Interviewer: How does a nanobody grip a surface where greasy side chains sit among charged and polar ones? That is the problem at this site on a DUF1330 domain-containing protein from Spongiibacteraceae.

The target sequence is MKHYIFAKLNFTEFDWIKSYQENVPDIIEQAGGKILARTHKTEVSEGSCDQPHVILLVEFPSKKSADDFYTSEEYRPYLEARLAGSVSEIHSFAGEDSVGTSS

The starting nanobody is QVQLQESGGGLVQPGGSLRLSCAASGSTIRGAVVGWYRQAPGKQREPVAISLEDDYIVYAEPVKGRFTISRDNAQNKVYLQMNSLKPEDTAVYYCWLEESRSDDTSWGQGTQVTVSS

Modelled complex:
């Protein structure tokens, strides 16, 4: 079952962003992932929430492939830079309709 | 090596405006990451604004809505328009650039901004 990672990123340091954006897409792709959206052009349609700096949506062929990406040695230095230089809200979920599956 | 020279600093009243300019030489700013940092007396240098290679812009929270970064690739300049200035904006402002071919960062000499009555 396909697995999704949704992230709202807010940068608190700036010196890691270029390297991260240049290198992490290939690491995602090597794990079988596909970036569906990576955008700084976001809009707040409803509510009083702050506009994130970047919204990211990634699709993986399975939860295992998403976990393999996240824990990979190749990703580790980028993960550490992102954790140190941003405040993120990250959600992961299966591609399912778990609330509307009655027939 | 890229060389950066800031100008446009000065003394201004609270609520006033200033426009900082940063002239780059030795390479084009096109495709480079450019931005502004500031350092107040006794504090660590902190990020203010960044413009990534695709005109993608991020502002530090204290300046969001008041400051605007822009660039002019034809004149090889980076700008910072500062509006609604507050005493806490008093600092030396540094232009900086991260080269597109390397991770080397270049810094200007800084320009003083003082916001006081």
């Amino acid at each position: 079952m396909k697995h999704y990672i949704f992230a709202k990123l807010n940068f608190t340091e700036f010196d890691w962003i270029k390297s991260y954006q240049e290198n992490v897409p290939d690491i995602i792709e090597q794990a079988g992932g596909k970036i569906l959206a990576r955008t700084h052009k976001t809009e707040v349609s409803e509510g009083s929430c702050d506009q994130p700096h970047v919204i990211l949506l990634v699709e993986f062929p399975s939860k295992k492939s998403a976990d393999d990406f996240y824990t990979s040695e190749e990703y580790r230095p980028y993960l550490e830079a992102r954790l140190a230089g941003s405040v993120s809200e990250i959600h992961s979920f299966a591609g399912e309709d778990s609330v509307g599956t009655s027939s | 090596q890229v060389q950066l020279q800031e100008s446009g600093g000065g003394l201004v009243q609270p609520g006033g405006s200033l426009r900082l300019s940063c002239a780059a030489s030795g390479s084009t700013i096109r495709g480079a990451v450019v931005g502004w940092y500031r350092q107040a007396p006794g504090k660590q240098r902190e990020p203010v604004a960044i413009s990534l290679e695709d005109d993608y812009i991020v502002y530090a929270e204290p300046v969001k809505g008041r400051f605007t970064i822009s660039r002019d690739n034809a004149q090889n300049k980076v700008y910072l328009q500062m509006n609604s200035l507050k005493p806490e904006d008093t600092a030396v402002y540094y232009c900086w650039l991260e080269e597109s071919r390397s991770d080397d960062t270049s810094w200007g000499q800084g320009t003083q901004v003082t916001v006081s009555s």

Numbering runs sequentially along each chain, with no antibody scheme. Where do the two meet?

Designer: The nanobody's CDR2 lies against the target's F11, F14, I17, Q21, H40, H53 and V54. Framework residue P47 also meets target F14, while CDR1 and CDR3 reach K18 on a target helix. All structures and binding effects here are computed, not measured.

Interviewer: What happens with Y56→L, in CDR2?

Designer: It is predicted to impair binding severely. The tyrosine hydrogen-bonds to target Q21 and rests against Q21, H40 and V54. Leucine has neither ring nor hydroxyl, and the nanobody can no longer be placed reliably.

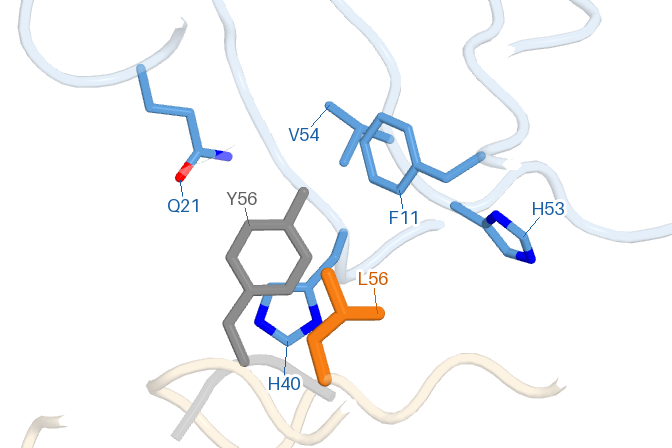
Y56→L near target Q21, H40 and V54, with the old side chain gray, the new one orange and target residues blue. In every panel, a dashed line is a polar contact in that particular model; the text follows the consensus of the predictions, so the two can differ.

Interviewer: And I29→V in CDR1 together with V58→I in CDR2?

Designer: Predicted affinity increases, and this candidate becomes the incumbent. Position 29 makes no lasting target contact either way. Position 58 keeps target F11, F14 and H53, and the backbone of binder S102 gains a hydrogen bond to target K18. The larger isoleucine may fill that aromatic patch better, but neither edit is tested alone.

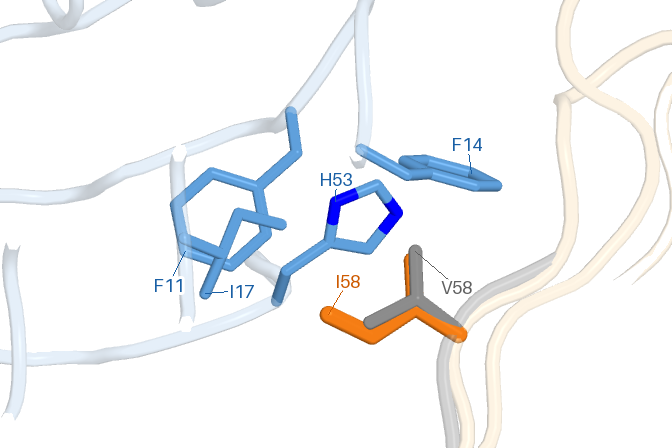
V58→I beside target F11, F14, I17 and H53.

Interviewer: What does S100→A do in CDR3?

Designer: The modelled interaction is essentially unchanged. Serine only grazes target K18, and alanine grazes K18 and E22, so the hydroxyl seems to contribute little. The incumbent keeps serine.

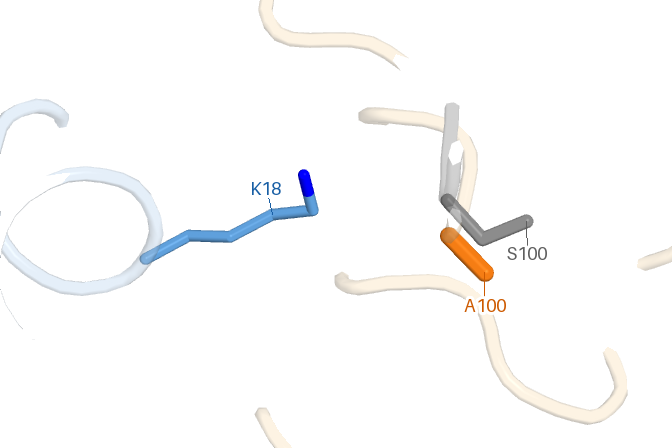
S100→A near target K18.

Interviewer: How does Y56→R fare?

Designer: The calculation strongly disfavors it. Arginine can donate hydrogen bonds, yet no dependable binding position emerges. A flexible, charged chain is probably a poor substitute for the ring against target H40 and V54.

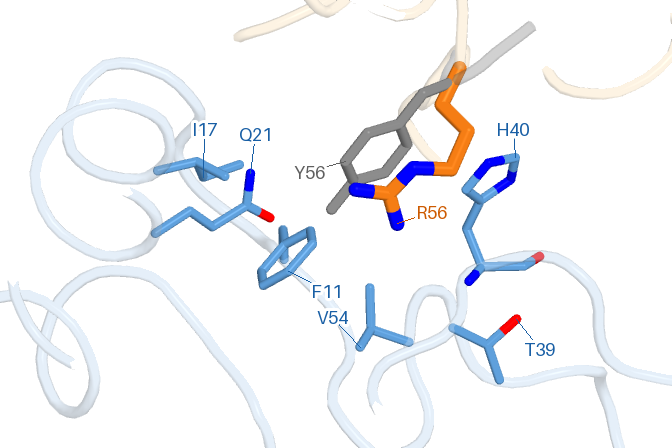
Y56→R laid onto the earlier design's pose, near target Q21, H40 and V54.

Interviewer: And the opposite charge, Y56→E?

Designer: Predicted affinity falls steeply, and the placement is again uncertain. Glutamate could in principle accept a hydrogen bond from target Q21, but it would bring a charge to where the ring meets nonpolar V54.

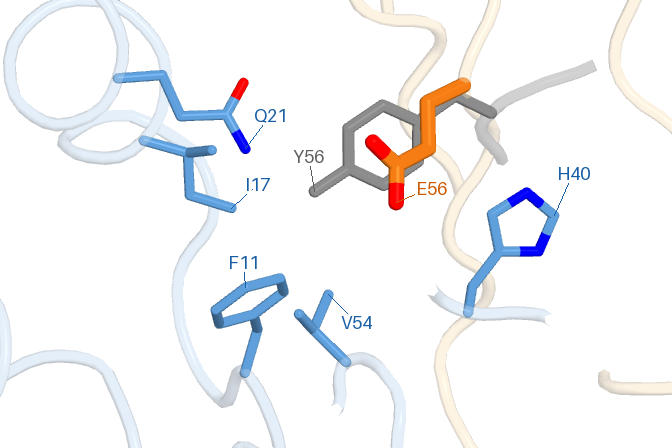
Y56→E near target Q21, H40 and V54.

Interviewer: What about Y56→F with E99→S in CDR3?

Designer: The modelled interface deteriorates. Phenylalanine stays against target H40 and V54 but loses both the hydrogen bond and the packing with Q21. Position 99 keeps its backbone bond to target K18. The missing hydroxyl is the likelier cause, though the pairing leaves that open.

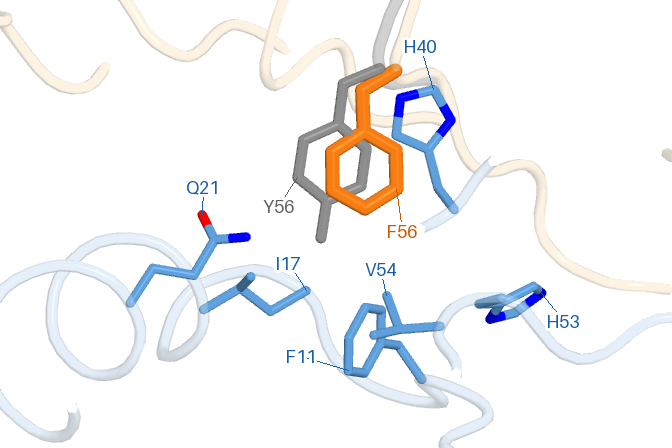
Y56→F near target Q21, H40 and V54.

Interviewer: Elsewhere in CDR2, what comes of I50→F?

Designer: The modelled interaction gets much weaker. Isoleucine sits against target F14, and phenylalanine reaches I17 as well. But binder L52 loses its own contact with I17, and binder S102 loses its bond to target K18. I infer that the ring crowds its neighbors out of position.

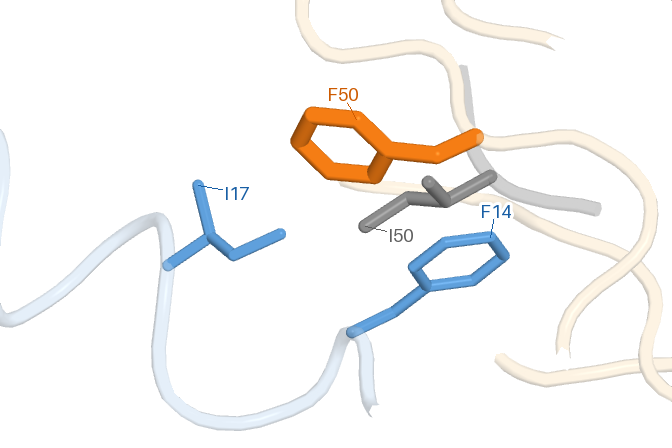
I50→F beside target F14 and I17.

Interviewer: How about S102→G in CDR3?

Designer: Predicted affinity holds about level. The hydrogen bond to target K18 comes from the backbone, which glycine also supplies. Serine stays in the incumbent.

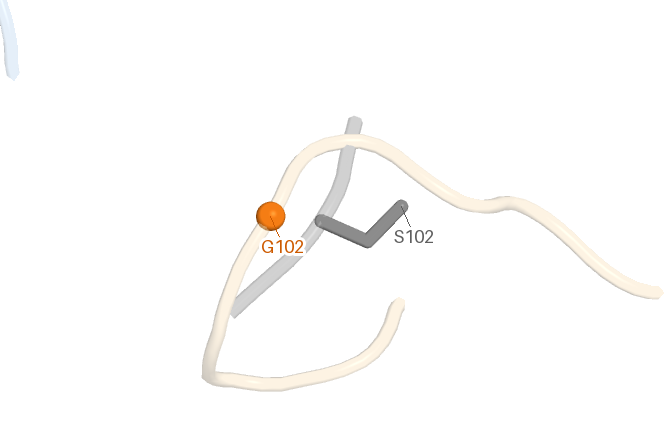
S102→G, with no target residue close enough to be drawn.

Interviewer: And removing a charge with E99→Q?

Designer: The calculation has no real preference. The backbone bond to target K18 gives way to a glancing contact, so neither that bond nor the charge appears essential here. The edit is not carried forward.

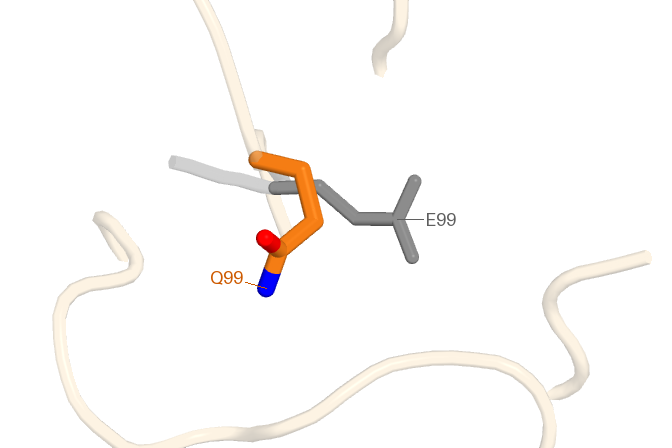
E99→Q, with no target residue near enough to show.

Interviewer: What is the result of Y56→V?

Designer: It is predicted to impair binding greatly, leaving no trustworthy arrangement of the complex. Valine is presumably too short to span target Q21, H40 and V54, and its side chain cannot hydrogen-bond.

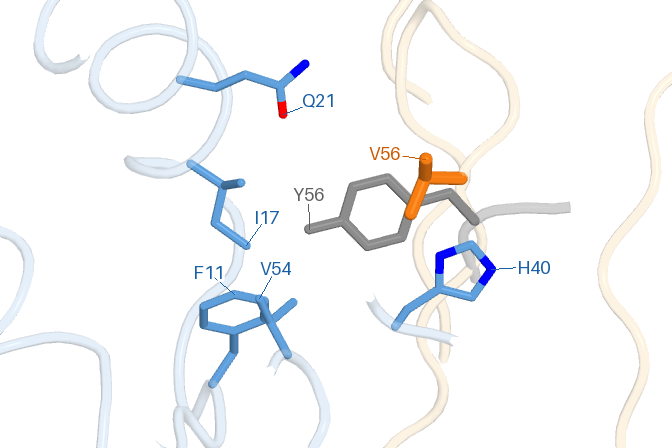
Y56→V near target Q21, H40 and V54.

Interviewer: What does T105→I do in CDR3?

Designer: The modelled interface improves, giving a new incumbent. Threonine has no persistent contact, whereas isoleucine leans against D15 in a target loop. The backbone of binder S100 also gains a hydrogen bond to target K18. The added nonpolar bulk may help seat CDR3.

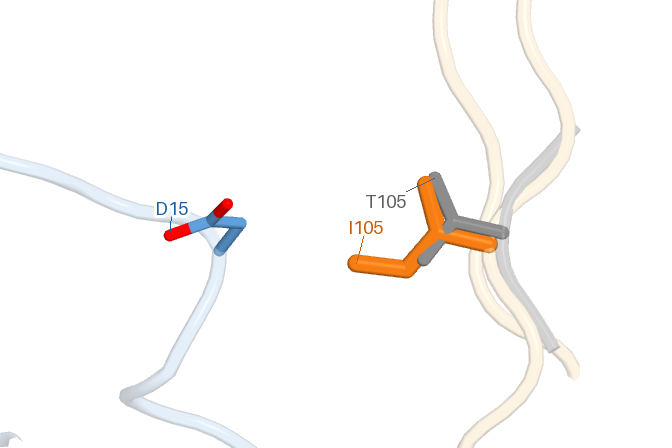
T105→I beside target D15.

Interviewer: And its isomer, I105→L?

Designer: Predicted binding is much the same. Leucine only brushes target D15, which suggests that a snug fit there is not critical. Isoleucine remains.

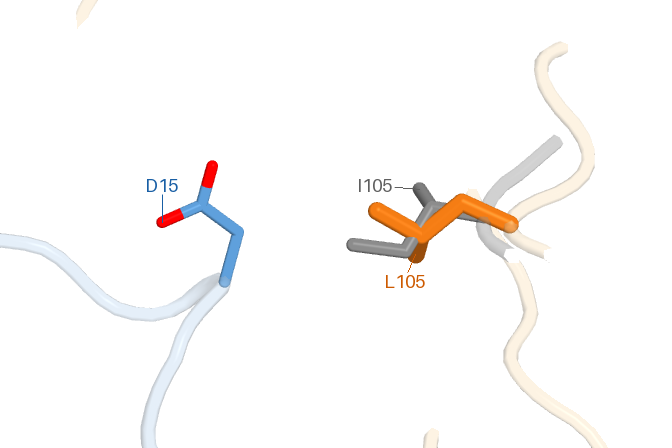
I105→L beside target D15.

Interviewer: How does I50→Y turn out?

Designer: Predicted affinity decreases, though less drastically than with phenylalanine on the earlier incumbent. Tyrosine likewise keeps target F14 and adds I17, while binder L52 loses I17. Both rings seem to take over a neighbor's contact at a net cost.

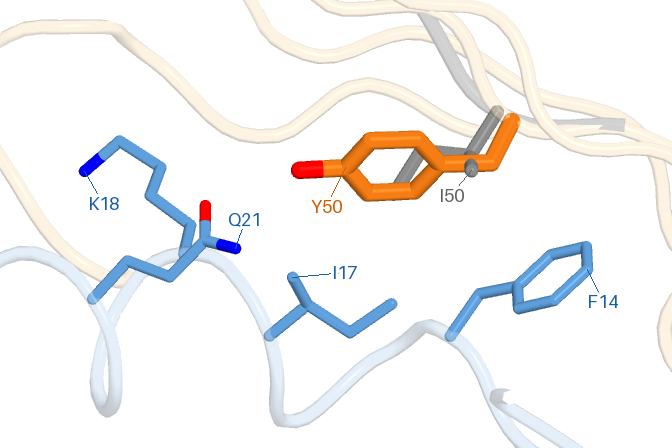
I50→Y among target F14, I17, K18 and Q21.

Interviewer: What about E98→I in CDR3?

Designer: The calculation favors it, and it joins the incumbent. Both side chains lie against target K18, so the contacts alone don't explain the gain. Lysine has a long hydrocarbon stem beneath its charge, which isoleucine may suit better. Removing an acid near target D15 could also help.

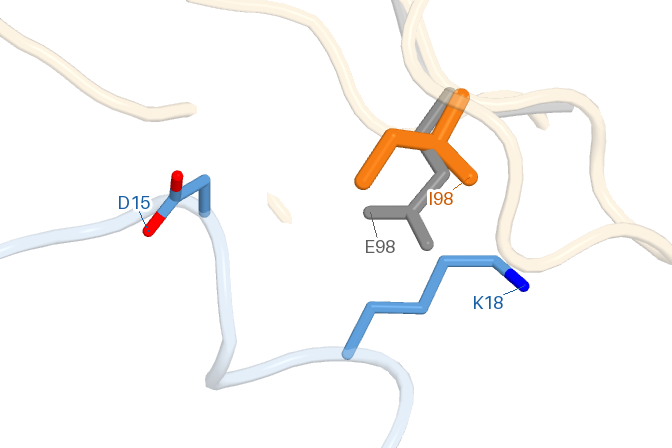
E98→I beside target D15 and K18.

Interviewer: And D103→S, in the same loop?

Designer: The modelled interaction barely shifts. Binder D103 forms a salt bridge with target K18 in the starting design, but in the incumbent it sits near the like charge of target E22. Serine removes that pairing and makes no lasting contact, so the repulsion is probably minor. Aspartate stays.

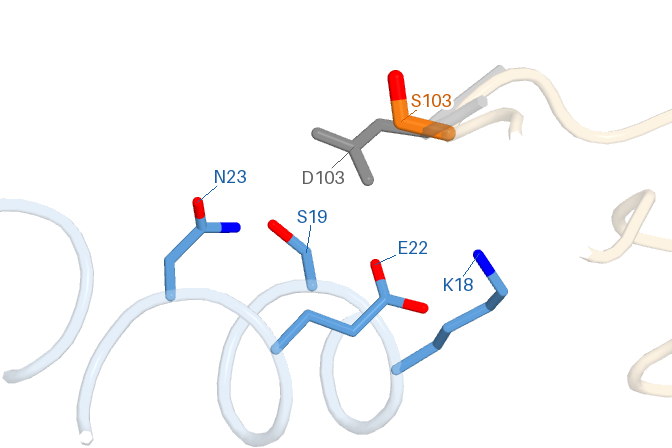
D103→S near target K18, S19, E22 and N23.

Interviewer: What comes of Y56→I with E99→D?

Designer: The modelled interface deteriorates badly, and the complex has no reliable geometry. The tyrosine's contacts and the backbone bond from position 99 can no longer be traced. The leucine and valine results point toward position 56, but these edits are not separated.

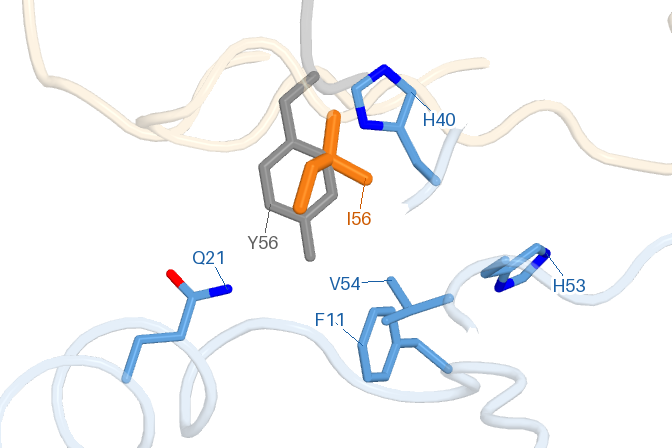
Y56→I near target Q21, H40 and V54.

Interviewer: And Y56→Q?

Designer: The modelled interaction gets weaker. Glutamine still touches target H40 but loses Q21 and V54, so its polar tip does not reproduce the tyrosine's hydrogen bond. The contacts don't reveal why it keeps a defined placement when leucine and glutamate do not.

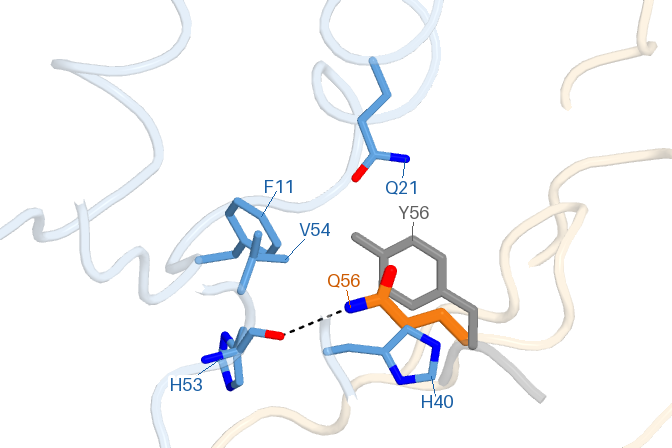
Y56→Q near target Q21, H40 and V54.

Interviewer: What happens with D103→Y and I105→K together?

Designer: The pair is predicted to impair binding. Tyrosine lies along target K18, S19 and E22 and hydrogen-bonds to E22 and N23, while lysine keeps the contact with target D15 and adds a salt bridge. Yet the backbones of binder E99 and S100 lose their bonds to target K18, and framework Y37 loses its bond to target E13. The new contacts may pull the nanobody out of its seat, though neither edit can be blamed individually.

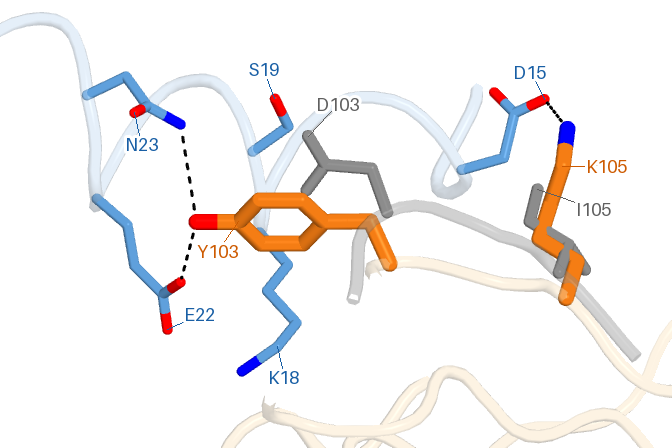
D103→Y and I105→K near target D15, K18, S19, E22 and N23.

Interviewer: Which design comes out best overall?

Designer: The incumbent carrying I29→V, V58→I, E98→I and T105→I. Its predicted binding is far better than the start's, and its interface is modelled with confidence.

Its sequence is QVQLQESGGGLVQPGGSLRLSCAASGSTVRGAVVGWYRQAPGKQREPVAISLEDDYIIYAEPVKGRFTISRDNAQNKVYLQMNSLKPEDTAVYYCWLIESRSDDISWGQGTQVTVSS

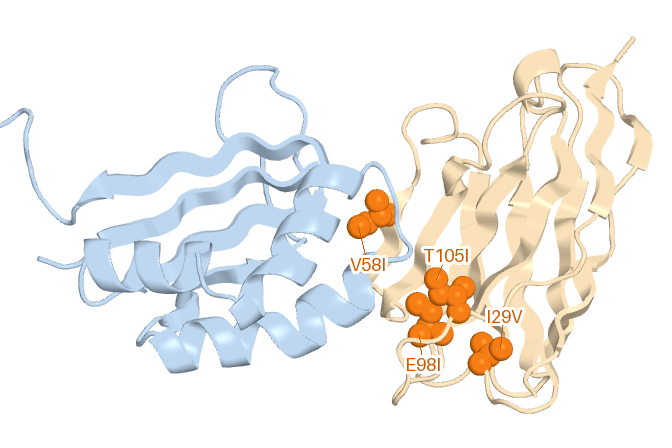
The whole final complex, with the target pale blue, the binder pale orange and side chains that differ from the start as orange spheres.

Interviewer: So what does this target want from a binder?

Designer: Above all, the predictions favor tyrosine at binder position 56, combining a ring against target H40 and V54 with a hydrogen bond to Q21. Around it they favor aliphatic side chains: binder I50 on target F14, L52 on I17, and I58 on F11, F14 and H53. The binder's Y37, P47 and W96 also surround target F14, and its D55 pairs with target K41, though none of these four is varied.

In CDR3, they favor isoleucine at 98 against target K18, and isoleucine or leucine at 105 near target D15. Backbone hydrogen bonds from this loop also hold K18, and the side chains at 99, 100, 102 and 103 tolerate the modest single edits tried.

The predictions argue against replacing Y56, placing an aromatic ring at 50, or combining tyrosine at 103 with lysine at 105, where new contacts come at the expense of existing ones.